Editing a minibinder against a DUF1955 protein

The target is a DUF1955 domain-containing protein from Sulfolobaceae.

Target sequence: MTIVKSEIIRKLMDAKKFLLDGYIDEGVKIVLEITKSSTKSEYNWFICNLLESIDCRYMFQVLDKIGSYFDLDKCQNLKSVVECGVINNTLNEHVNKALDILVIQGKRDKLEEIGREILKNNEVSASILVAIANALRRVGDERDATTLLIEACKKGEKEACNAVNTLTVRSVM

Starting binder: GKEELEREALSLTRQILAVGGNGVDEKVFKRAVVVSLHVDQYSEERLRELIAILKRDLEGAREEARRRQ

Predicted starting complex, target first:
Amino acid sequence: MTIVKSEIIRKLMDAKKFLLDGYIDEGVKIVLEITKSSTKSEYNWFICNLLESIDCRYMFQVLDKIGSYFDLDKCQNLKSVVECGVINNTLNEHVNKALDILVIQGKRDKLEEIGREILKNNEVSASILVAIANALRRVGDERDATTLLIEACKKGEKEACNAVNTLTVRSVM
Amino acid sequence: GKEELEREALSLTRQILAVGGNGVDEKVFKRAVVVSLHVDQYSEERLRELIAILKRDLEGAREEARRRQ
Repeated sequence: MTIVKSEIIRKLMDAKKFLLDGYIDEGVKIVLEITKSSTKSEYNWFICNLLESIDCRYMFQVLDKIGSYFDLDKCQNLKSVVECGVINNTLNEHVNKALDILVIQGKRDKLEEIGREILKNNEVSASILVAIANALRRVGDERDATTLLIEACKKGEKEACNAVNTLTVRSVM
Repeated sequence: GKEELEREALSLTRQILAVGGNGVDEKVFKRAVVVSLHVDQYSEERLRELIAILKRDLEGAREEARRRQ
């Protein structure tokens, strides 16, 4: 039942290598072995750290396969999941969940970092900009949220344009 | 350079985890895990800091293991 501590790290490093190389099923198999031989608290922490150690190419495929085995809200840094949404130009359930968790946990500084980084990417979709802006509003950063909504409006998102127009009228008055 | 520092950090984590006698506490174990998983993501400056920390972790783990024998 209990895995020796050195074996756990070897398994985690092996899983990381498989996941980075695109061998998703092989990496996931190792993750599942760890879940069978560790307590929930232990393997949840291992999975959180593993996810932060892999790149974005396969992140969402991995999350699709292992998401039911751990609690994402127990991870200390969900920034990597949101960043992978930005890099892949993908707004999906995992990105929305990560943003919601960051809001619930009051991680305003992390959301602000994400918002500032996304502005460096001219190709990001308006839907991702709106999602991050809404998260920023929920944590009370109206200024950074407005900046993202302006960019989303420039991309043709009507909801963002309506929101910006309302805010602009208030600030002028 | 940086590749050599990465190899040194990983070697230290392996040595720490090889310490028996319950000399490695949870905090030291978790640091070894995090460093091992993220070794390729650290700056050269951060790797030098982590190596210094890992050397102290290893010395402390070995001392604790001897005490418990």

Every structure and every effect on binding here is predicted by computer, not measured.

The binder's Lys30, on helix 2, rests against the target's Trp45. What does K30M do to the interaction? It is predicted to loosen it greatly, leaving no reliable binding position. Methionine keeps a long, flexible chain but drops the positive charge, so the charge may matter here. The starting design remains the template, the running best on which each round builds.

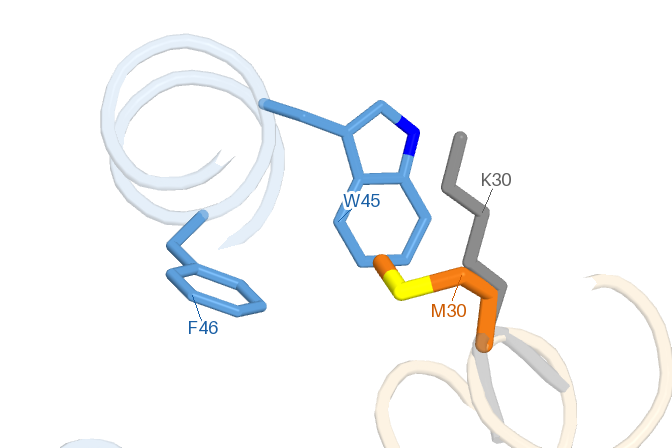
K30M beside target Trp45 and Phe46, with the old side chain gray, the new one orange and target residues blue. Here and below, any dashes link polar atoms that lie close in one sampled model; a bond that most other predictions lack is treated as absent in the text.

Along that helix, His38 touches target Glu52 and Ser53, and the binder's Gln41 hydrogen-bonds to that serine's backbone. Does K30R+H38F+Q41K cost us anything? Yes, much of the predicted binding is lost, and the binder cannot be placed with confidence. Losing the hydrogen bond could contribute, but we cannot separate the three edits.

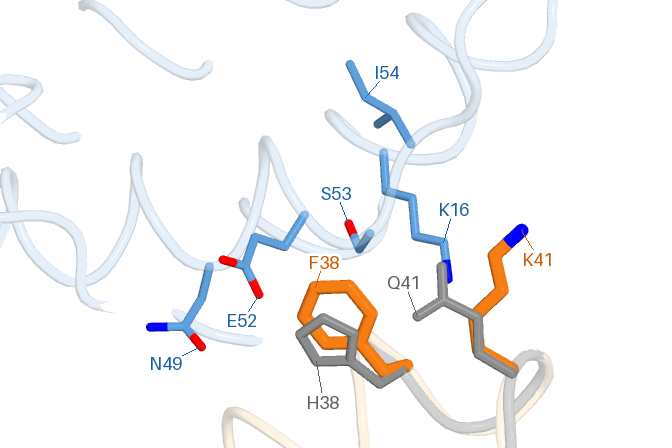
H38F and Q41K near target Lys16, Glu52 and Ser53.

The binder's Ala32 only grazes target Ile9. How does A32W affect binding strength? Predicted strength decreases. Tryptophan does settle against Ile9, but among other shifts, the binder's Gln41 loses its hydrogen bond to target Ser53. Perhaps accommodating the large ring disturbs the fit further along the helix.

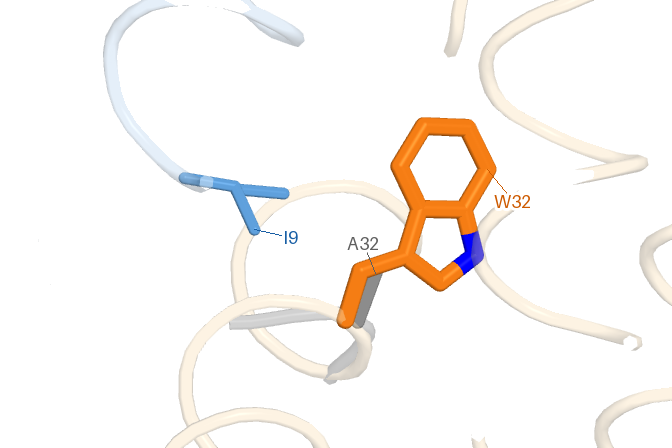
A32W beside target Ile9.

The binder's Leu37 nestles among target Leu12, Lys16, Asn49 and Leu50. Its Asp40 forms a salt bridge with that lysine, and its Leu10, on helix 1, brushes target Met13. After L10V+L37E+D40I, does it bind more or less avidly? Far less avidly, the model says, with no credible complex. Putting a charge in a largely greasy site while deleting a salt bridge is a plausible cause.

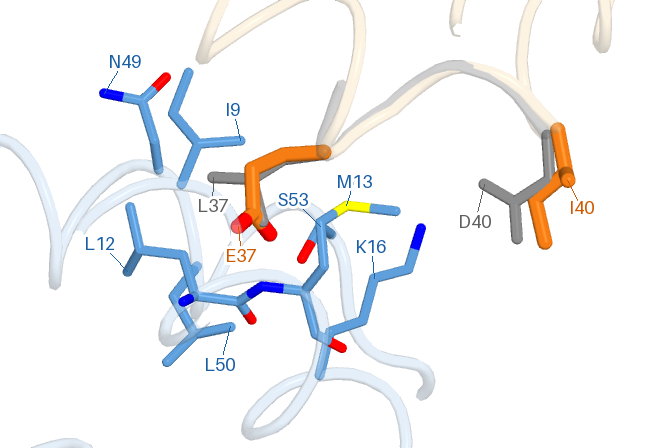
L37E and D40I near target Leu12, Lys16 and Leu50.

Arg56, on the binder's helix 3, has no lasting contact with the target. Is R56A worth synthesizing for tighter binding? Probably not; predicted binding is about the same. Alanine makes no lasting contact either, and the template keeps its arginine.

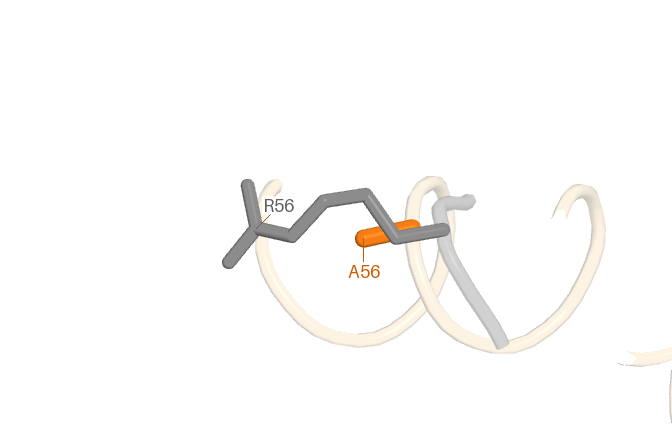
R56A, with no target residue close enough to draw.

The binder's Phe29 lies against target Lys5, Ile9 and Phe46, and its Ser36, next to Leu37, meets target Met13. What does F29S+S36V+L37K do to the interaction? The modelled interaction loosens sharply, and no dependable arrangement emerges. Removing an aromatic ring and swapping leucine for a charged residue probably strips away hydrophobic packing, though no edit is tested alone.

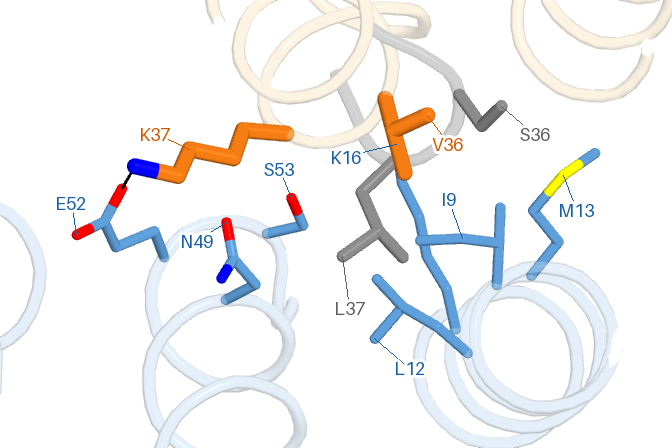
L37K and S36V near target Leu12, Met13 and Lys16.

Recall that the binder's Lys30 meets target Trp45, its Ala32 grazes target Ile9, and its His38 touches target Glu52 and Ser53. Does K30R+A32L+H38F cost us any binding? No, it brings a large predicted gain and becomes the template. Arg30 still rests on Trp45, Leu32 still only grazes Ile9, and Phe38 adds target Asn49 to the histidine's contacts. Elsewhere, the binder's Leu17 and Asn22 gain contacts at target Lys5, with Asn22 also reaching target Val4, so the whole binder may sit better. Two of these edits appeared in the second round, which suggests that Q41K hurt there, that A32L helps here, or both.

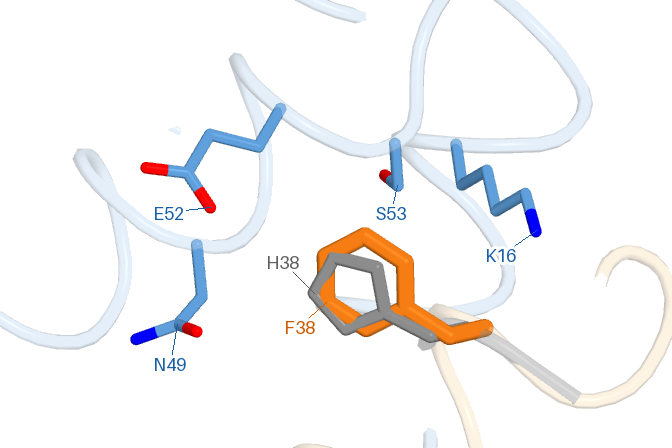
H38F near target Asn49, Glu52 and Ser53.

In this template, Glu26 forms a salt bridge with target Lys5, binder Arg30 lies on target Trp45, and binder Gln41 skims target Lys16, Glu52 and Ser53. What is the impact of E26Q+R30F+Q41R? Computed binding strength decreases. The salt bridge goes and the binder shifts: its Phe30 moves among target Ile8, Leu12, Ser38, Glu42 and Phe46, its Arg41 meets target Ser53, and its Leu17 leaves target Lys5, Ser6 and Ile9. The new packing apparently fails to repay what is lost.

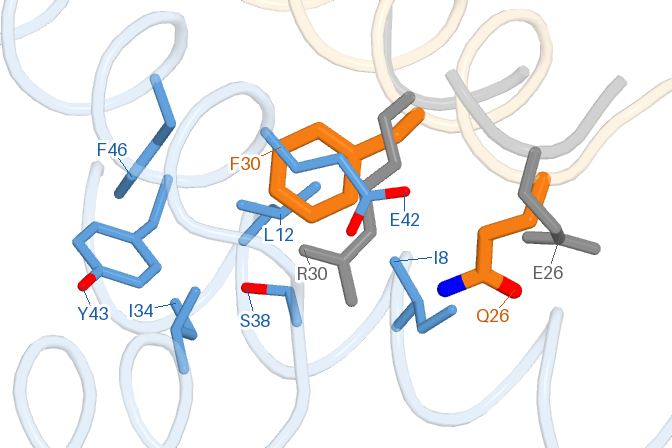
R30F and E26Q near target Ile8, Glu42 and Phe46.

Glu64, on the binder's helix 3, makes no persistent target contact. After E64A, is binding more or less avid? Much less avid, by the prediction. Alanine makes no such contact either, yet the binder's Asp40 loses its salt bridge to target Lys16, and its Glu26 ends up near the like-charged target Glu42. Both changes look unfavorable, but how this edit produces them is unclear.

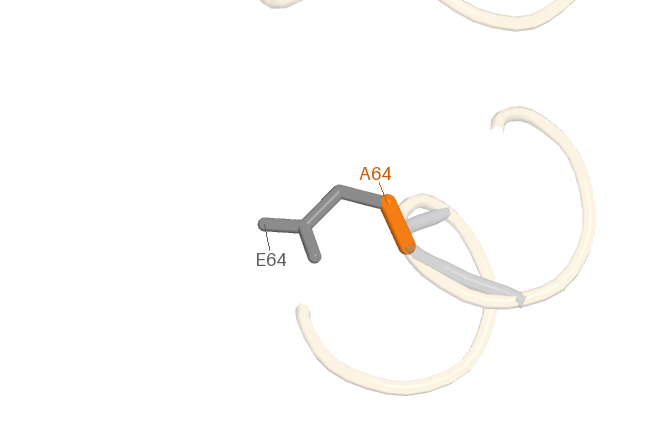
E64A, with no target residue in range.

The binder's Leu10 touches target Met13, its loop residue Gly21 brushes target Lys5, and its Leu37 sits by target Leu12 and Leu50. Is L10F+G21L+L37I worth making? No, it is expected to bind far worse, and its placement is uncertain. Added bulk, the loss of a flexible glycine or isoleucine's different branching could each spoil the fit.

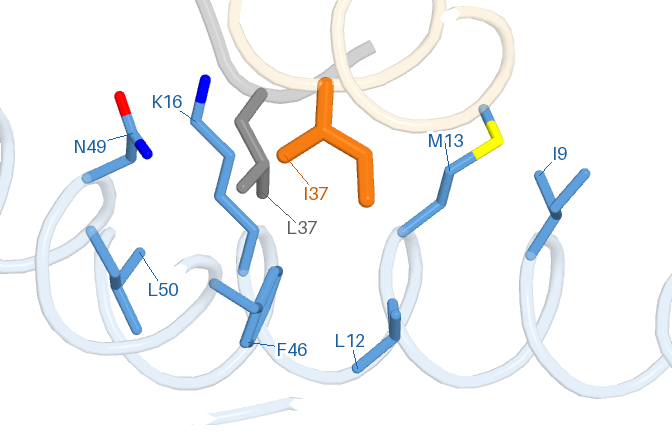
L37I among target Leu12, Lys16, Asn49 and Leu50.

Asp25 lies in the same binder loop, without a stable target contact. What does D25E do to the interaction? It loosens it severely in the model, which finds no convincing complex. Contacts do not explain this; the shorter aspartate may help shape the turn into helix 2.

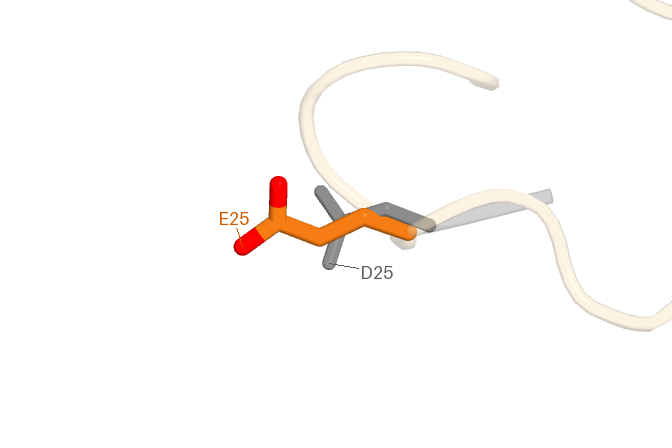
D25E, with no target residue near enough to show.

The binder's own Leu50, on helix 3, has no regular contact with the target. Does L50K cost us anything? No, predicted binding improves, and the edit joins the template. Lysine does not engage the target either, so the contacts offer no explanation. An effect on the binder's fold or overall charge is possible.

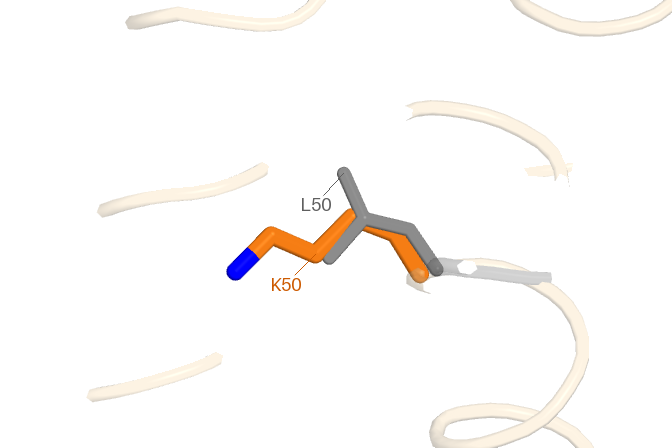
L50K on the binder, with no target residue drawn.

The binder's Gly23 has no steady partner on the target, its Leu32 grazes target Ile9, and its Gln41 hydrogen-bonds to the backbone of target Ser53. How does G23R+L32A+Q41R change binding strength? Predicted strength falls steeply, with no trustworthy placement. Each variant with a positive residue at binder position 41 has lost ground, perhaps because target Lys16 is close, but other edits have always come along.

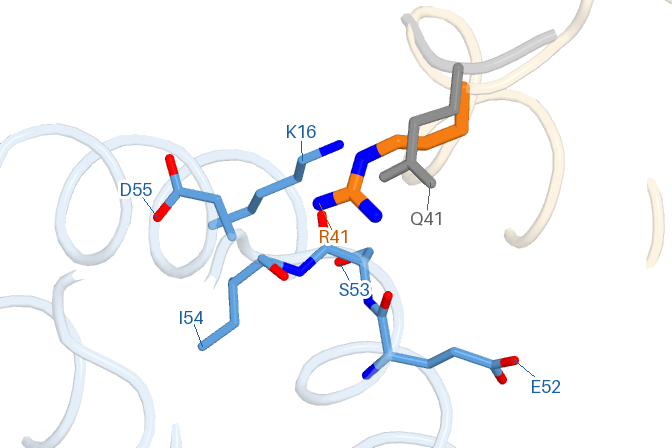
Q41R near target Lys16, Glu52 and Ser53.

Take the binder's Arg30 on target Trp45, its Leu37 by target Leu12 and Leu50, and its Phe38 against target Glu52 and Ser53. Does R30F+L37E+F38Y bind more or less avidly? Far less avidly, according to the model, which cannot settle on a complex. As in the fourth round, glutamate in the leucine's hydrophobic site is a suspect, though again not isolated.

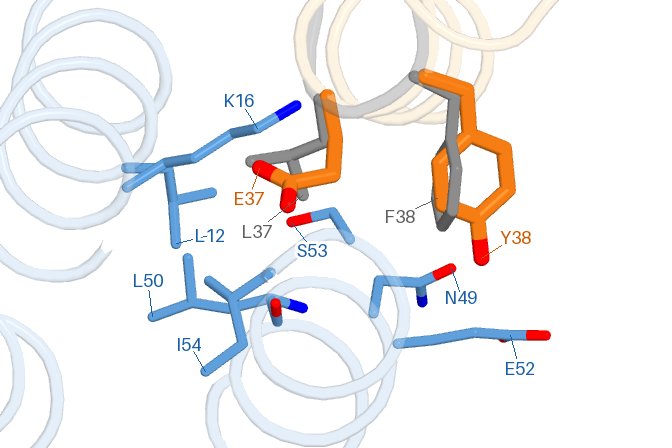
L37E and F38Y near target Leu12, Leu50, Glu52 and Ser53.

The binder's small Ser36 fits against target Met13. Is S36F worth synthesizing? No, predicted binding is far worse, and no clear binding position remains. Phenylalanine often pairs well with methionine, but here there is probably no room for the ring.

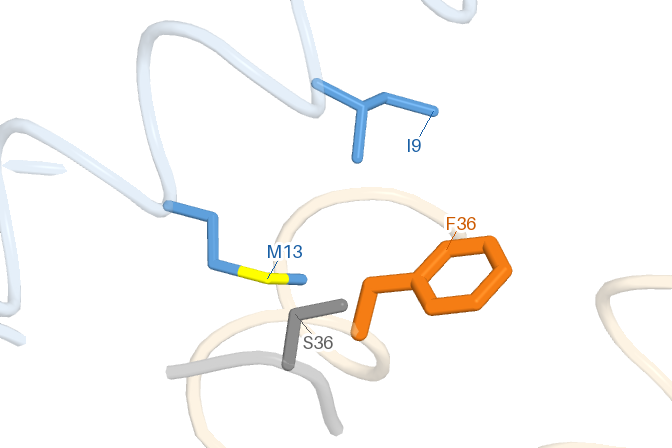
S36F beside target Ile9 and Met13.

The binder's Val24 makes a backbone hydrogen bond to target Lys5, while its Arg30 rests on target Trp45 and its Leu32 skims target Ile9. What does V24D+R30Y+L32F do to the interaction? It is predicted to loosen it greatly. The binder shifts, its Tyr30 touching target Ile8, Glu42 and Trp45 while its Asp24 and Phe32 hold no contact. Its Leu10 and Leu17 lose packing too. As in the eighth round, an aromatic at position 30 may favor an arrangement that sacrifices helix 1 contacts.

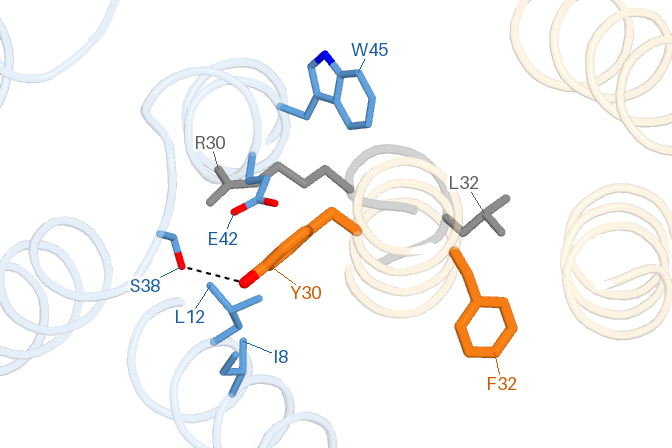
R30Y and L32F with target Ile8, Glu42 and Trp45.

The best design is therefore K30R+A32L+H38F+L50K, predicted to bind far better than the start, with a confidently modelled interface.

Final binder: GKEELEREALSLTRQILAVGGNGVDEKVFRRLVVVSLFVDQYSEERLREKIAILKRDLEGAREEARRRQ

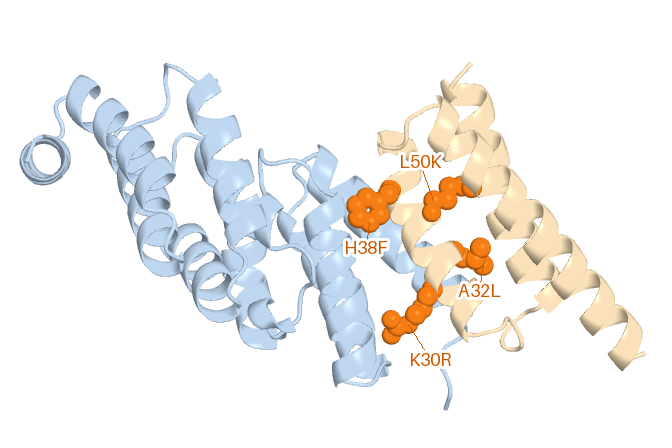
The final complex, with the target pale blue, the binder pale orange and the side chains changed from the start as orange spheres.

So what does this target want? The predictions favor a hydrophobic face on the binder's helix 2: an aromatic Phe29 and compact Val33 and Val34 across target Ile9, Trp45 and Phe46, and leucine at 37 by target Leu12 and Leu50. Around it, they favor a small residue at binder position 36 against target Met13, an acid at 40 for target Lys16, and glutamine at 41 for the backbone of target Ser53. The binder's Arg30, Leu32 and Phe38 are supported as a set. Its Leu10 and Leu17 add packing from helix 1, while its Asn22, Val24 and Glu26 hold target Lys5 through backbone hydrogen bonds and a salt bridge.

The predictions disfavor methionine at binder position 30, tryptophan at 32 and phenylalanine at 36. On the weaker evidence of combined edits, they also disfavor charge at 37, aromatics at 30 and positive residues at 41. Even without direct contact, they prefer Asp25, Lys50 and Glu64 in the binder, so a position off the interface is not necessarily free to change.